# Designing a minibinder against maltose O-acetyltransferase

The binder covers a patch of strands and adjoining loops on maltose O-acetyltransferase from Polynucleobacter victoriensis, where exposed hydrophobic side chains lie among polar groups. The 70-residue minibinder meets it mainly through its second and third helices and the loop between them.

Target sequence: MFVYKKLLNIPIGKQSIIWAGNKFNDVSSLSIADNVIIGPNNVFLIRGGLKIGNNVNVSGFSFFISQAHDVNDPMGHTSLSEIVIKDDAWVATNSTILPGVTIGKGAVVCAGAVVTKSVDDYAVVAGNPAVKIKERCPRIDYRLNDVSGIKWL

Starting binder: DDVYIMSEERRQELERVLREMLENGEIDPADLKGGVEAEVRQMIAMALDSGIDEETIRRTVRAYIEYLKQ

In silico complex, binder last:
């Protein structure tokens, strides 16, 4: 188990792994469910929160931004808008997820994508701004980091 | 509340990236008013420390600024 769960008091589910090199500016509203892989070297600017469902793969080198300076607020306040990544989703490398985006169940964010709007369940999105390019098969038969077959573990 | 201590080398790298984006028109100086400049600087600094490639950093900064203008 990585240091995140114990020293930072982050709710992290069973069989979830966070690789090295990730940078978080705020973990107070971060939650990670079961069987999640957070790959290396992501940047999390998440004062607005980040909720990661079960069986999610975050490949690495990506940005998650749930906070923004509200330039239209006469008081100049920071707006906060949670990012939600639902079960079975896959966020590939070098992508950017902007505030308030929900990545739907089983959705795929292709490498290098800039996601400005929520992604439907099982959609595969790519590009800048990201647009749907196809649908993923809704049957997801794998479980990330599943060690249930290791009898003594 | 975002105290981020960085080496002088990292600071110079951040300054170079930001300067280049401003000089080549990738971002408009007027869009960095208020707290936006501090946010963008934090974004670049954290990404450089994470080893994210410069193309991805610049793409994200541009996307964030465009998001703010909506």
């Amino acid at each position: 188990m990585f240091v995140y769960k114990k020293l930072l008091n982050i709710p992290i589910g069973k069989q979830s792994i966070i690789w090295a090199g990730n940078k978080f500016n705020d973990v107070s509203s971060l939650s990670i469910a079961d069987n999640v892989i957070i790959g290396p070297n992501n940047v999390f600017l998440i004062r607005g929160g980040l909720k990661i469902g079960n069986n999610v793969n975050v490949s690495g080198f990506s940005f998650f931004i749930s906070q923004a300076h509200d330039v239209n607020d006469p008081m100049g306040h920071t707006s906060l808008s949670e990012i939600v990544i639902k079960d079975d989703a896959w966020v590939a490398t070098n992508s950017t997820i902007l505030p308030g985006v929900t990545i739907g169940k089983g959705a795929v964010v292709c490498a290098g994508a800039v996601v400005t709007k929520s992604v439907d369940d099982y959609a595969v999105v790519a590009g800048n701004p990201a647009v749907k390019i196809k649908e993923r098969c809704p049957r997801i038969d794998y479980r990330l980091n599943d060690v249930s077959g290791i009898k003594w573990l | 509340d975002d105290v981020y201590i960085m080496s002088e080398e990292r600071r110079q790298e951040l300054e170079r990236v930001l300067r280049e984006m401003l000089e080549n028109g990738e971002i408009d100086p007027a869009d960095l008013k208020g707290g936006v400049e501090a946010e963008v600087r934090q974004m670049i600094a954290m990404a450089l420390d994470s080893g994210i490639d410069e193309e991805t950093i610049r793409r994200t900064v541009r996307a964030y600024i465009e998001y703010l203008k909506q």

All structures here are computed, and the effect of each replacement is inferred from a prediction of the interface rather than measured. Each variant is built on and compared with the baseline, meaning the best design so far.

## 1. Y64H

Binder Y64, in helix 3, rests against target I65 and A68 and hydrogen bonds to the backbone of H69. With histidine there, predicted binding is weaker. H64 keeps only the A68 contact, and binder Y67 loses target L98. The shorter ring probably cannot span the distance between the hydrophobic surface and the backbone.

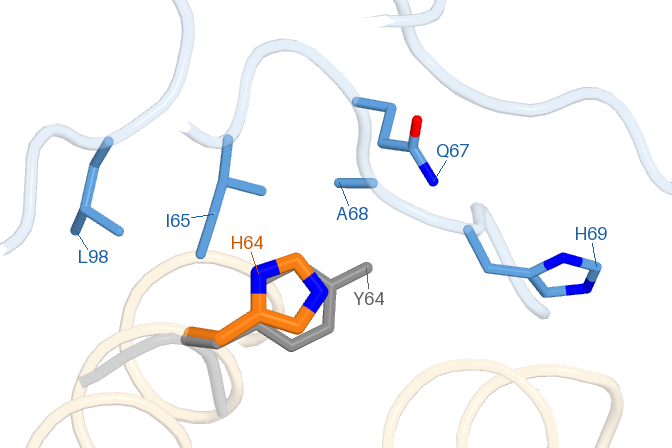
Y64H near target I65, A68 and H69, with the old side chain in gray, the new one in orange and target residues in blue. The close-ups each come from a single predicted structure, whose polar contacts are dashed; some don't hold up in repeat predictions, and the text doesn't count them.

## 2. T56E + I57M + L68F

In helix 3, T56 touches target F63 and N94, I57 grazes F63, and L68 meets target A68. The combination is computed to be strongly unfavorable, and no reliable pose emerges. A charge beside F63 could be costly, but the three replacements cannot be separated.

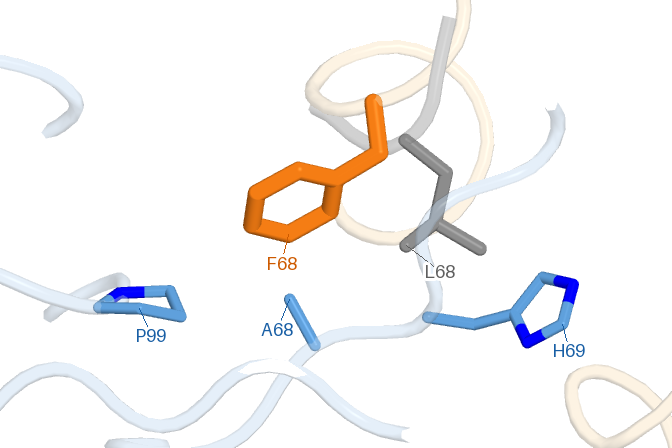
L68F beside target A68, H69 and P99.

## 3. R59L

R59, in helix 3, hydrogen bonds to the backbones of target N94 and G112 and lies against G112 and V114. Predicted binding becomes much weaker. Leucine retains only V114, which suggests that this spot calls for arginine's reach and hydrogen bond donors as well as hydrophobic contact.

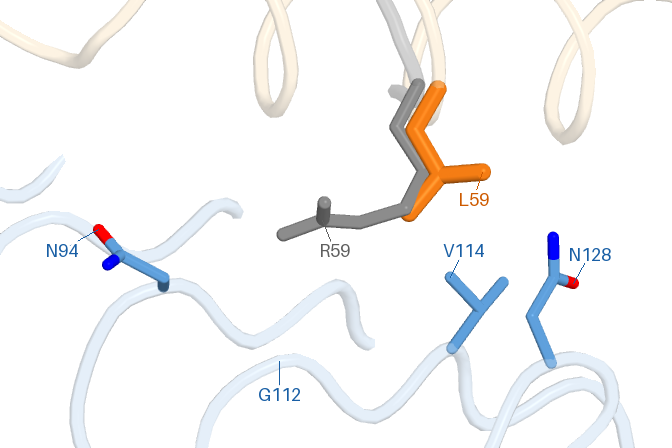
R59L with target N94, G112 and V114.

## 4. D49L + A63E + L68K

D49 in helix 2 brushes target K23. In helix 3, A63 lightly contacts target L98 and V114, and L68 touches target A68. This set is computed to be very unfavorable, leaving the binder's placement uncertain. Putting charges against nonpolar surface may be responsible, though no replacement is tested alone.

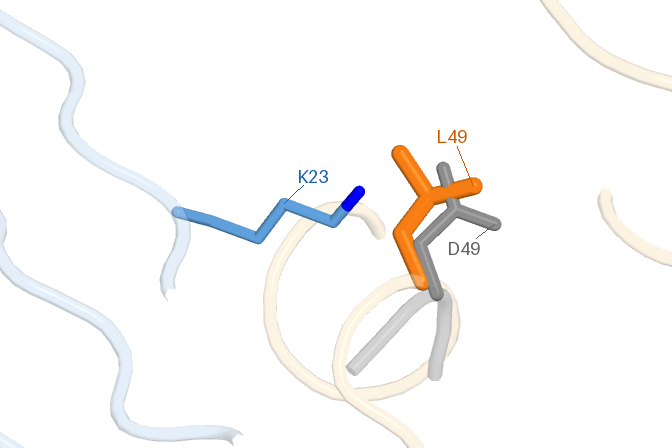
D49L near target K23, with the variant overlaid on the baseline's pose.

## 5. T60Y

T60, midway along helix 3, sits against target F63 and T96 and hydrogen bonds to T96. Tyrosine makes predicted binding far weaker, and the complex has no dependable arrangement. The likely explanation is that a space suited to threonine cannot take a large ring.

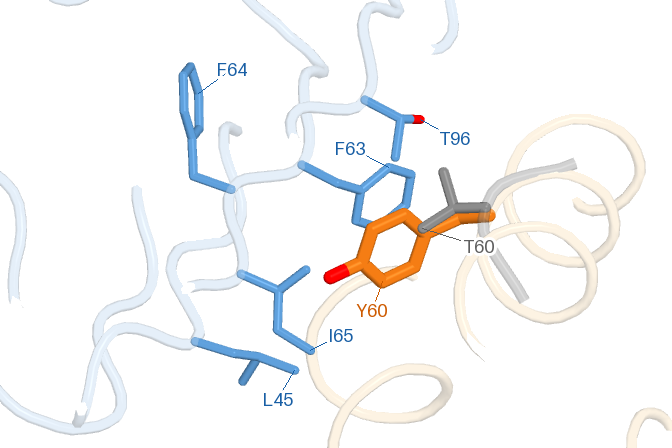
T60Y among target F63, I65 and T96.

## 6. I52V

From the loop between helices 2 and 3, I52 contacts target V43, F61 and F63. Shortening it is computed to be unfavorable. Valine still meets both aromatic rings but no longer reaches V43, so isoleucine's extra carbon appears to fill useful space.

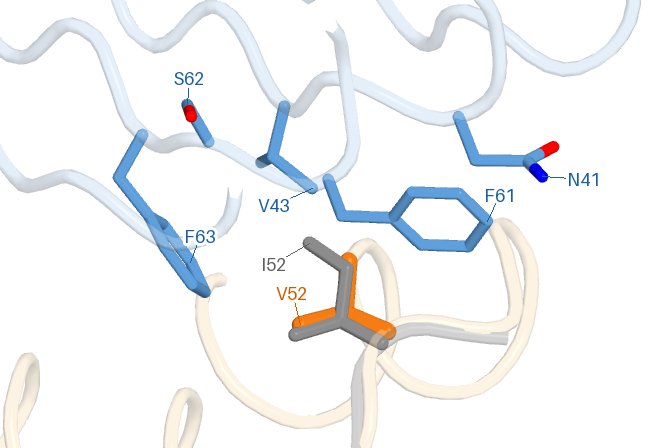
I52V facing target V43, F61 and F63.

## 7. G35K + S50H + Y67M

In helix 2, G35 skims target H69, while S50 touches target N41 and hydrogen bonds to the G21 backbone. Y67, in helix 3, covers target A68, L98 and P99. Predicted binding is much weaker, with no trustworthy pose to inspect. Crowding at the two small positions and loss of the aromatic ring are both plausible causes.

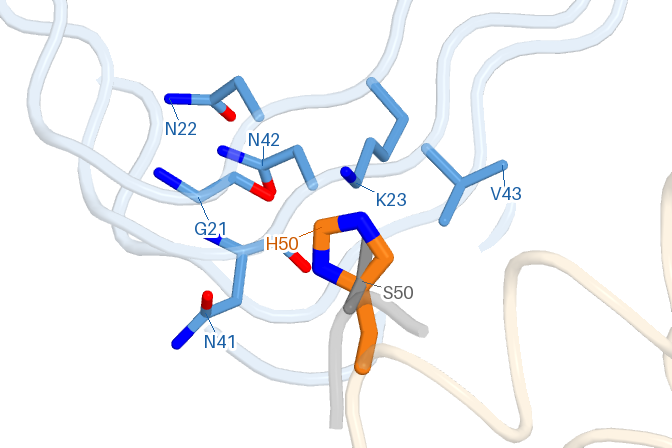
S50H near target G21, K23 and N41.

## 8. Q42E

Q42, in helix 2, leans on target L45. Glutamate gives stronger predicted binding, and this variant becomes the baseline. E42 keeps the L45 contact and adds a salt bridge to target R47, although binder R59 loses its hydrogen bond to target G112. Charge pairing may help in this setting, with little change in side chain shape.

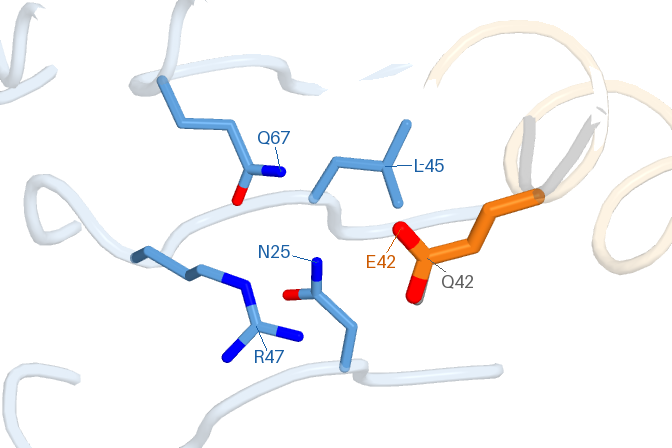
Q42E with target L45 and R47.

## 9. E39D + A47G + L68V

In helix 2, E39 contacts target H69 and hydrogen bonds to its backbone, and A47 touches target F63. L68, near the end of helix 3, meets target A68. Together the replacements are computed to be favorable, and all three enter the baseline.

D39 bonds to both the backbone and side chain of target H69, V68 contacts H69 and V71, and G47 only grazes V43 and F63. The backbone of binder G35 also gains a hydrogen bond to H69. Smaller side chains may let the binder settle around this histidine, but the credit belongs to the set.

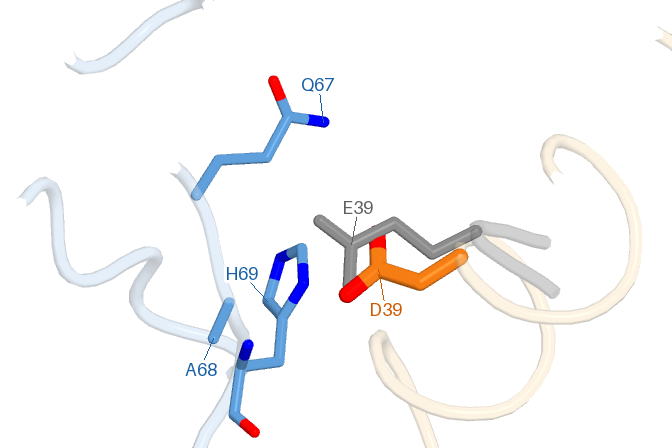
E39D beside target Q67, A68 and H69.

## 10. K33R + A63W + Y64V

Loop residue K33 is in faint contact with target V71, as A63 is with L98 and V114. Y64 touches target I65 and A68 and bonds to the H69 backbone. Predicted binding turns out far weaker.

R33 finds no consistent partner. W63 spreads over target L98, V114, T116 and P129 and bonds to N128, but V64 keeps only I65, and binder S50 loses its hydrogen bonds to the target. Losing the tyrosine probably contributes, given variant 1, and the tryptophan may also displace the binder.

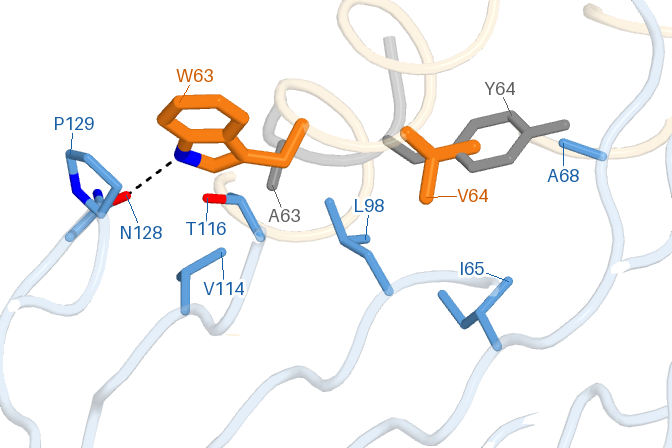
A63W + Y64V with target I65, A68, L98, V114 and N128.

## 11. D49E + T56Y + T60N

D49 lies at the edge of target K23. T56 and T60 both touch target F63 and hydrogen bond to N94 and T96, respectively. The result is computed to be highly unfavorable.

E49 rests against K23 and N60 preserves threonine's contacts, but Y56 loses F63 and the N94 bond. Binder D53, I57 and R59 also lose contacts, so the bulky tyrosine may be disturbing the start of helix 3.

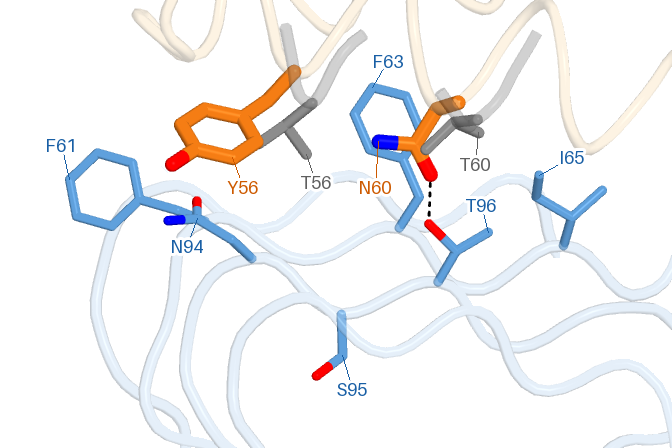
T56Y + T60N near target F63, N94 and T96.

## 12. V36W + E42W + Y64W

V36, in helix 2, touches target H69 and V71. E42 engages target N25, L45 and R47, while Y64 spans I65, A68 and the H69 backbone. With three tryptophans, predicted binding is weaker.

W36 adds a bond to the H69 backbone, and W64 reaches target L98 and trades its H69 backbone bond for one to Q67. W42 has no lasting contact, and binder M43, M46 and S50 each lose an interaction. These losses along helix 2 may outweigh the gains.

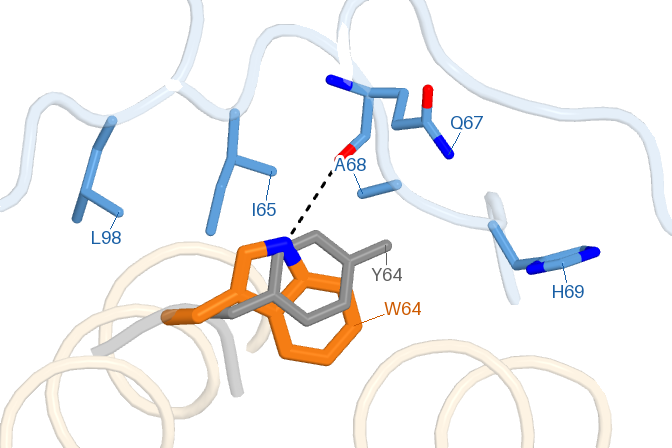
Y64W among target I65, Q67, A68 and L98.

## 13. E42Q

E42 touches target L45, hydrogen bonds to N25 and pairs with R47. Restoring glutamine leaves predicted binding about the same, and the baseline keeps E42. Q42 retains only L45. This qualifies variant 8: the salt bridge seems dispensable in the current background, and the contacts do not explain why.

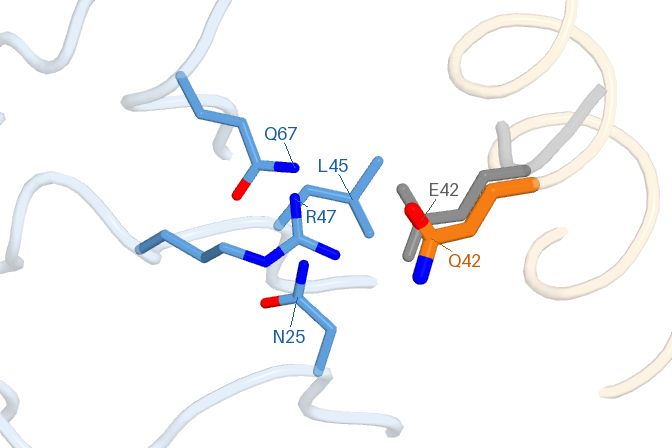
E42Q with target N25, L45 and R47.

## 14. V3D + M43I + S50A

V3, in helix 1, has no regular contact with the target. In helix 2, M43 touches target L45 and I65, and S50 bonds to the G21 and N41 backbones. Predicted binding is stronger, so all three replacements are carried forward.

D3 stays off the interface, and I43 adds target F63 to the methionine's contacts. A50 gives up serine's bonds but lies against N41 and bonds to it through its own backbone. Better filling of the hydrophobic center is a reasonable guess, though no replacement is isolated.

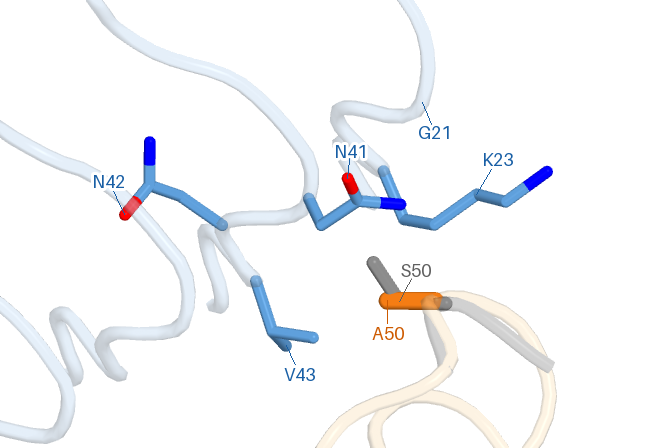
S50A beside target G21 and N41.

## 15. T60R

T60 still touches target F63 and hydrogen bonds to T96. Arginine here is computed to be very unfavorable. R60 keeps those interactions and adds a bond to the target N94 backbone, yet binder I52 loses target V43 and D53 loses its N94 bond. As with tyrosine, a large side chain seems to spoil the surrounding fit.

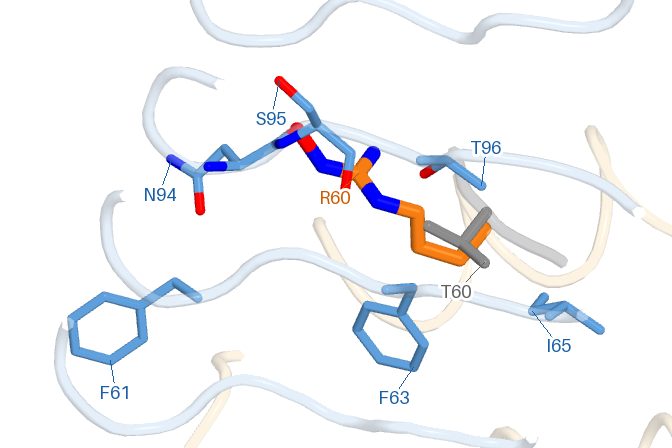
R60, introduced by T60R, near target F63, N94 and T96.

## 16. A50Q + R59A + A63I

A50 sits against target N41, R59 bonds to the N94 and G112 backbones, and A63 is just within reach of L98 and V114. Predicted binding is much weaker for this variant.

Q50 bonds to the target G21 backbone and touches K23, N41 and V43, while I63 contacts L98, V114 and T116. However, A59 only skims V114 and N128, and binder E42 loses its polar interactions. Removing the arginine is a likely contributor, in line with variant 3.

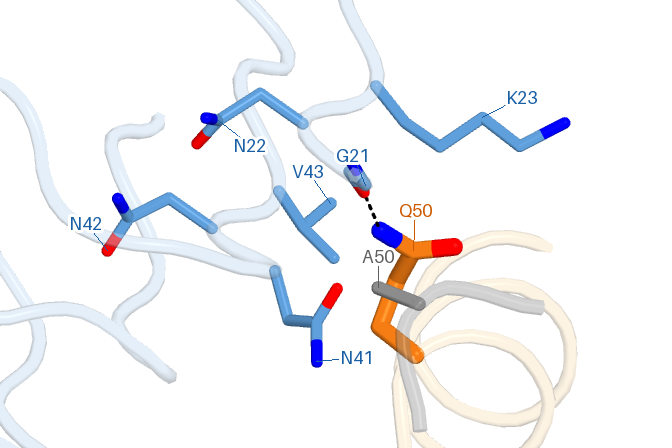
A50Q with target G21, K23, N41 and V43.

## 17. V68I

In the current baseline, V68 makes only glancing contact with target A68, H69 and V71. Isoleucine is computed to be roughly neutral, so valine stays. I68 sits more firmly against V71, but this peripheral contact apparently adds little.

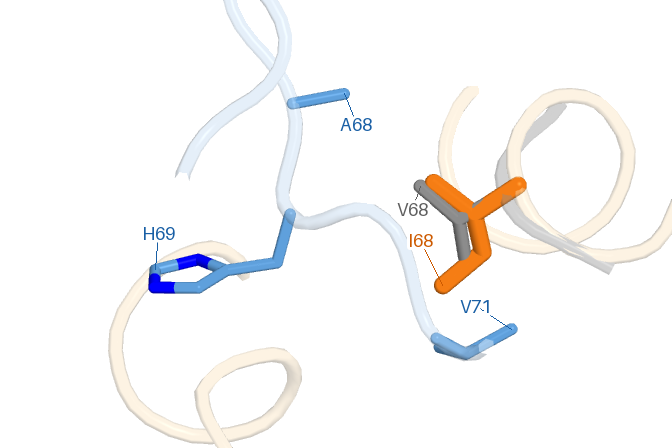
V68I near target A68, H69 and V71.

## What the predictions favor on this target

The best design is variant 14, which carries V3D + E39D + Q42E + M43I + A47G + S50A + L68V. Its predicted binding is much stronger than that of the starting design, and its interface is modelled with confidence.

Final binder: DDDYIMSEERRQELERVLREMLENGEIDPADLKGGVEADVREIIAMGLDAGIDEETIRRTVRAYIEYVKQ

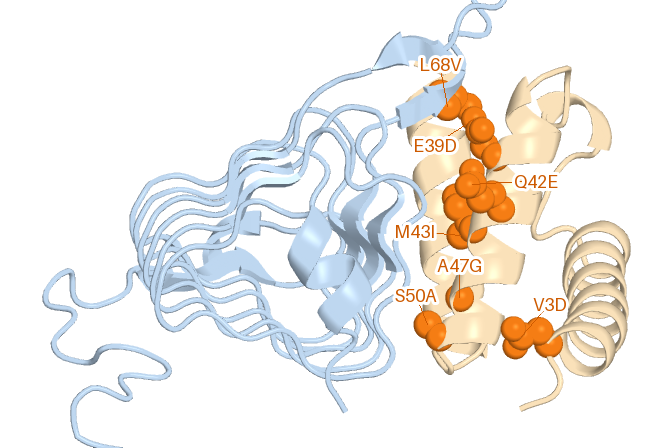
The final complex, with the target in pale blue, the binder in pale orange and side chains that differ from the start as orange spheres.

The predictions favor hydrophobic cover over target V43, L45, F61, F63 and I65, supplied by binder I43, M46, I52 and I57. At position 52, isoleucine is preferred to the shorter valine. Beside this core, single replacements support compact threonine at 60 against target T96, arginine at 59 to reach the N94 and G112 backbones, and tyrosine at 64 to link I65 with the H69 backbone.

Evidence is less direct for aspartate at 39 facing target H69, small residues at 47 and 50, threonine at 56 and tyrosine at 67, because these positions change only in combinations. Position 42 accepts glutamate or glutamine in the later background, and position 68 accepts valine or isoleucine.

The predictions argue against bulk at 60, shorter side chains at 52, 59 and 64, and, less certainly, large or charged residues at 56 and 63. On this surface, a side chain's new contacts do not improve predicted binding reliably, especially when its neighbors lose theirs.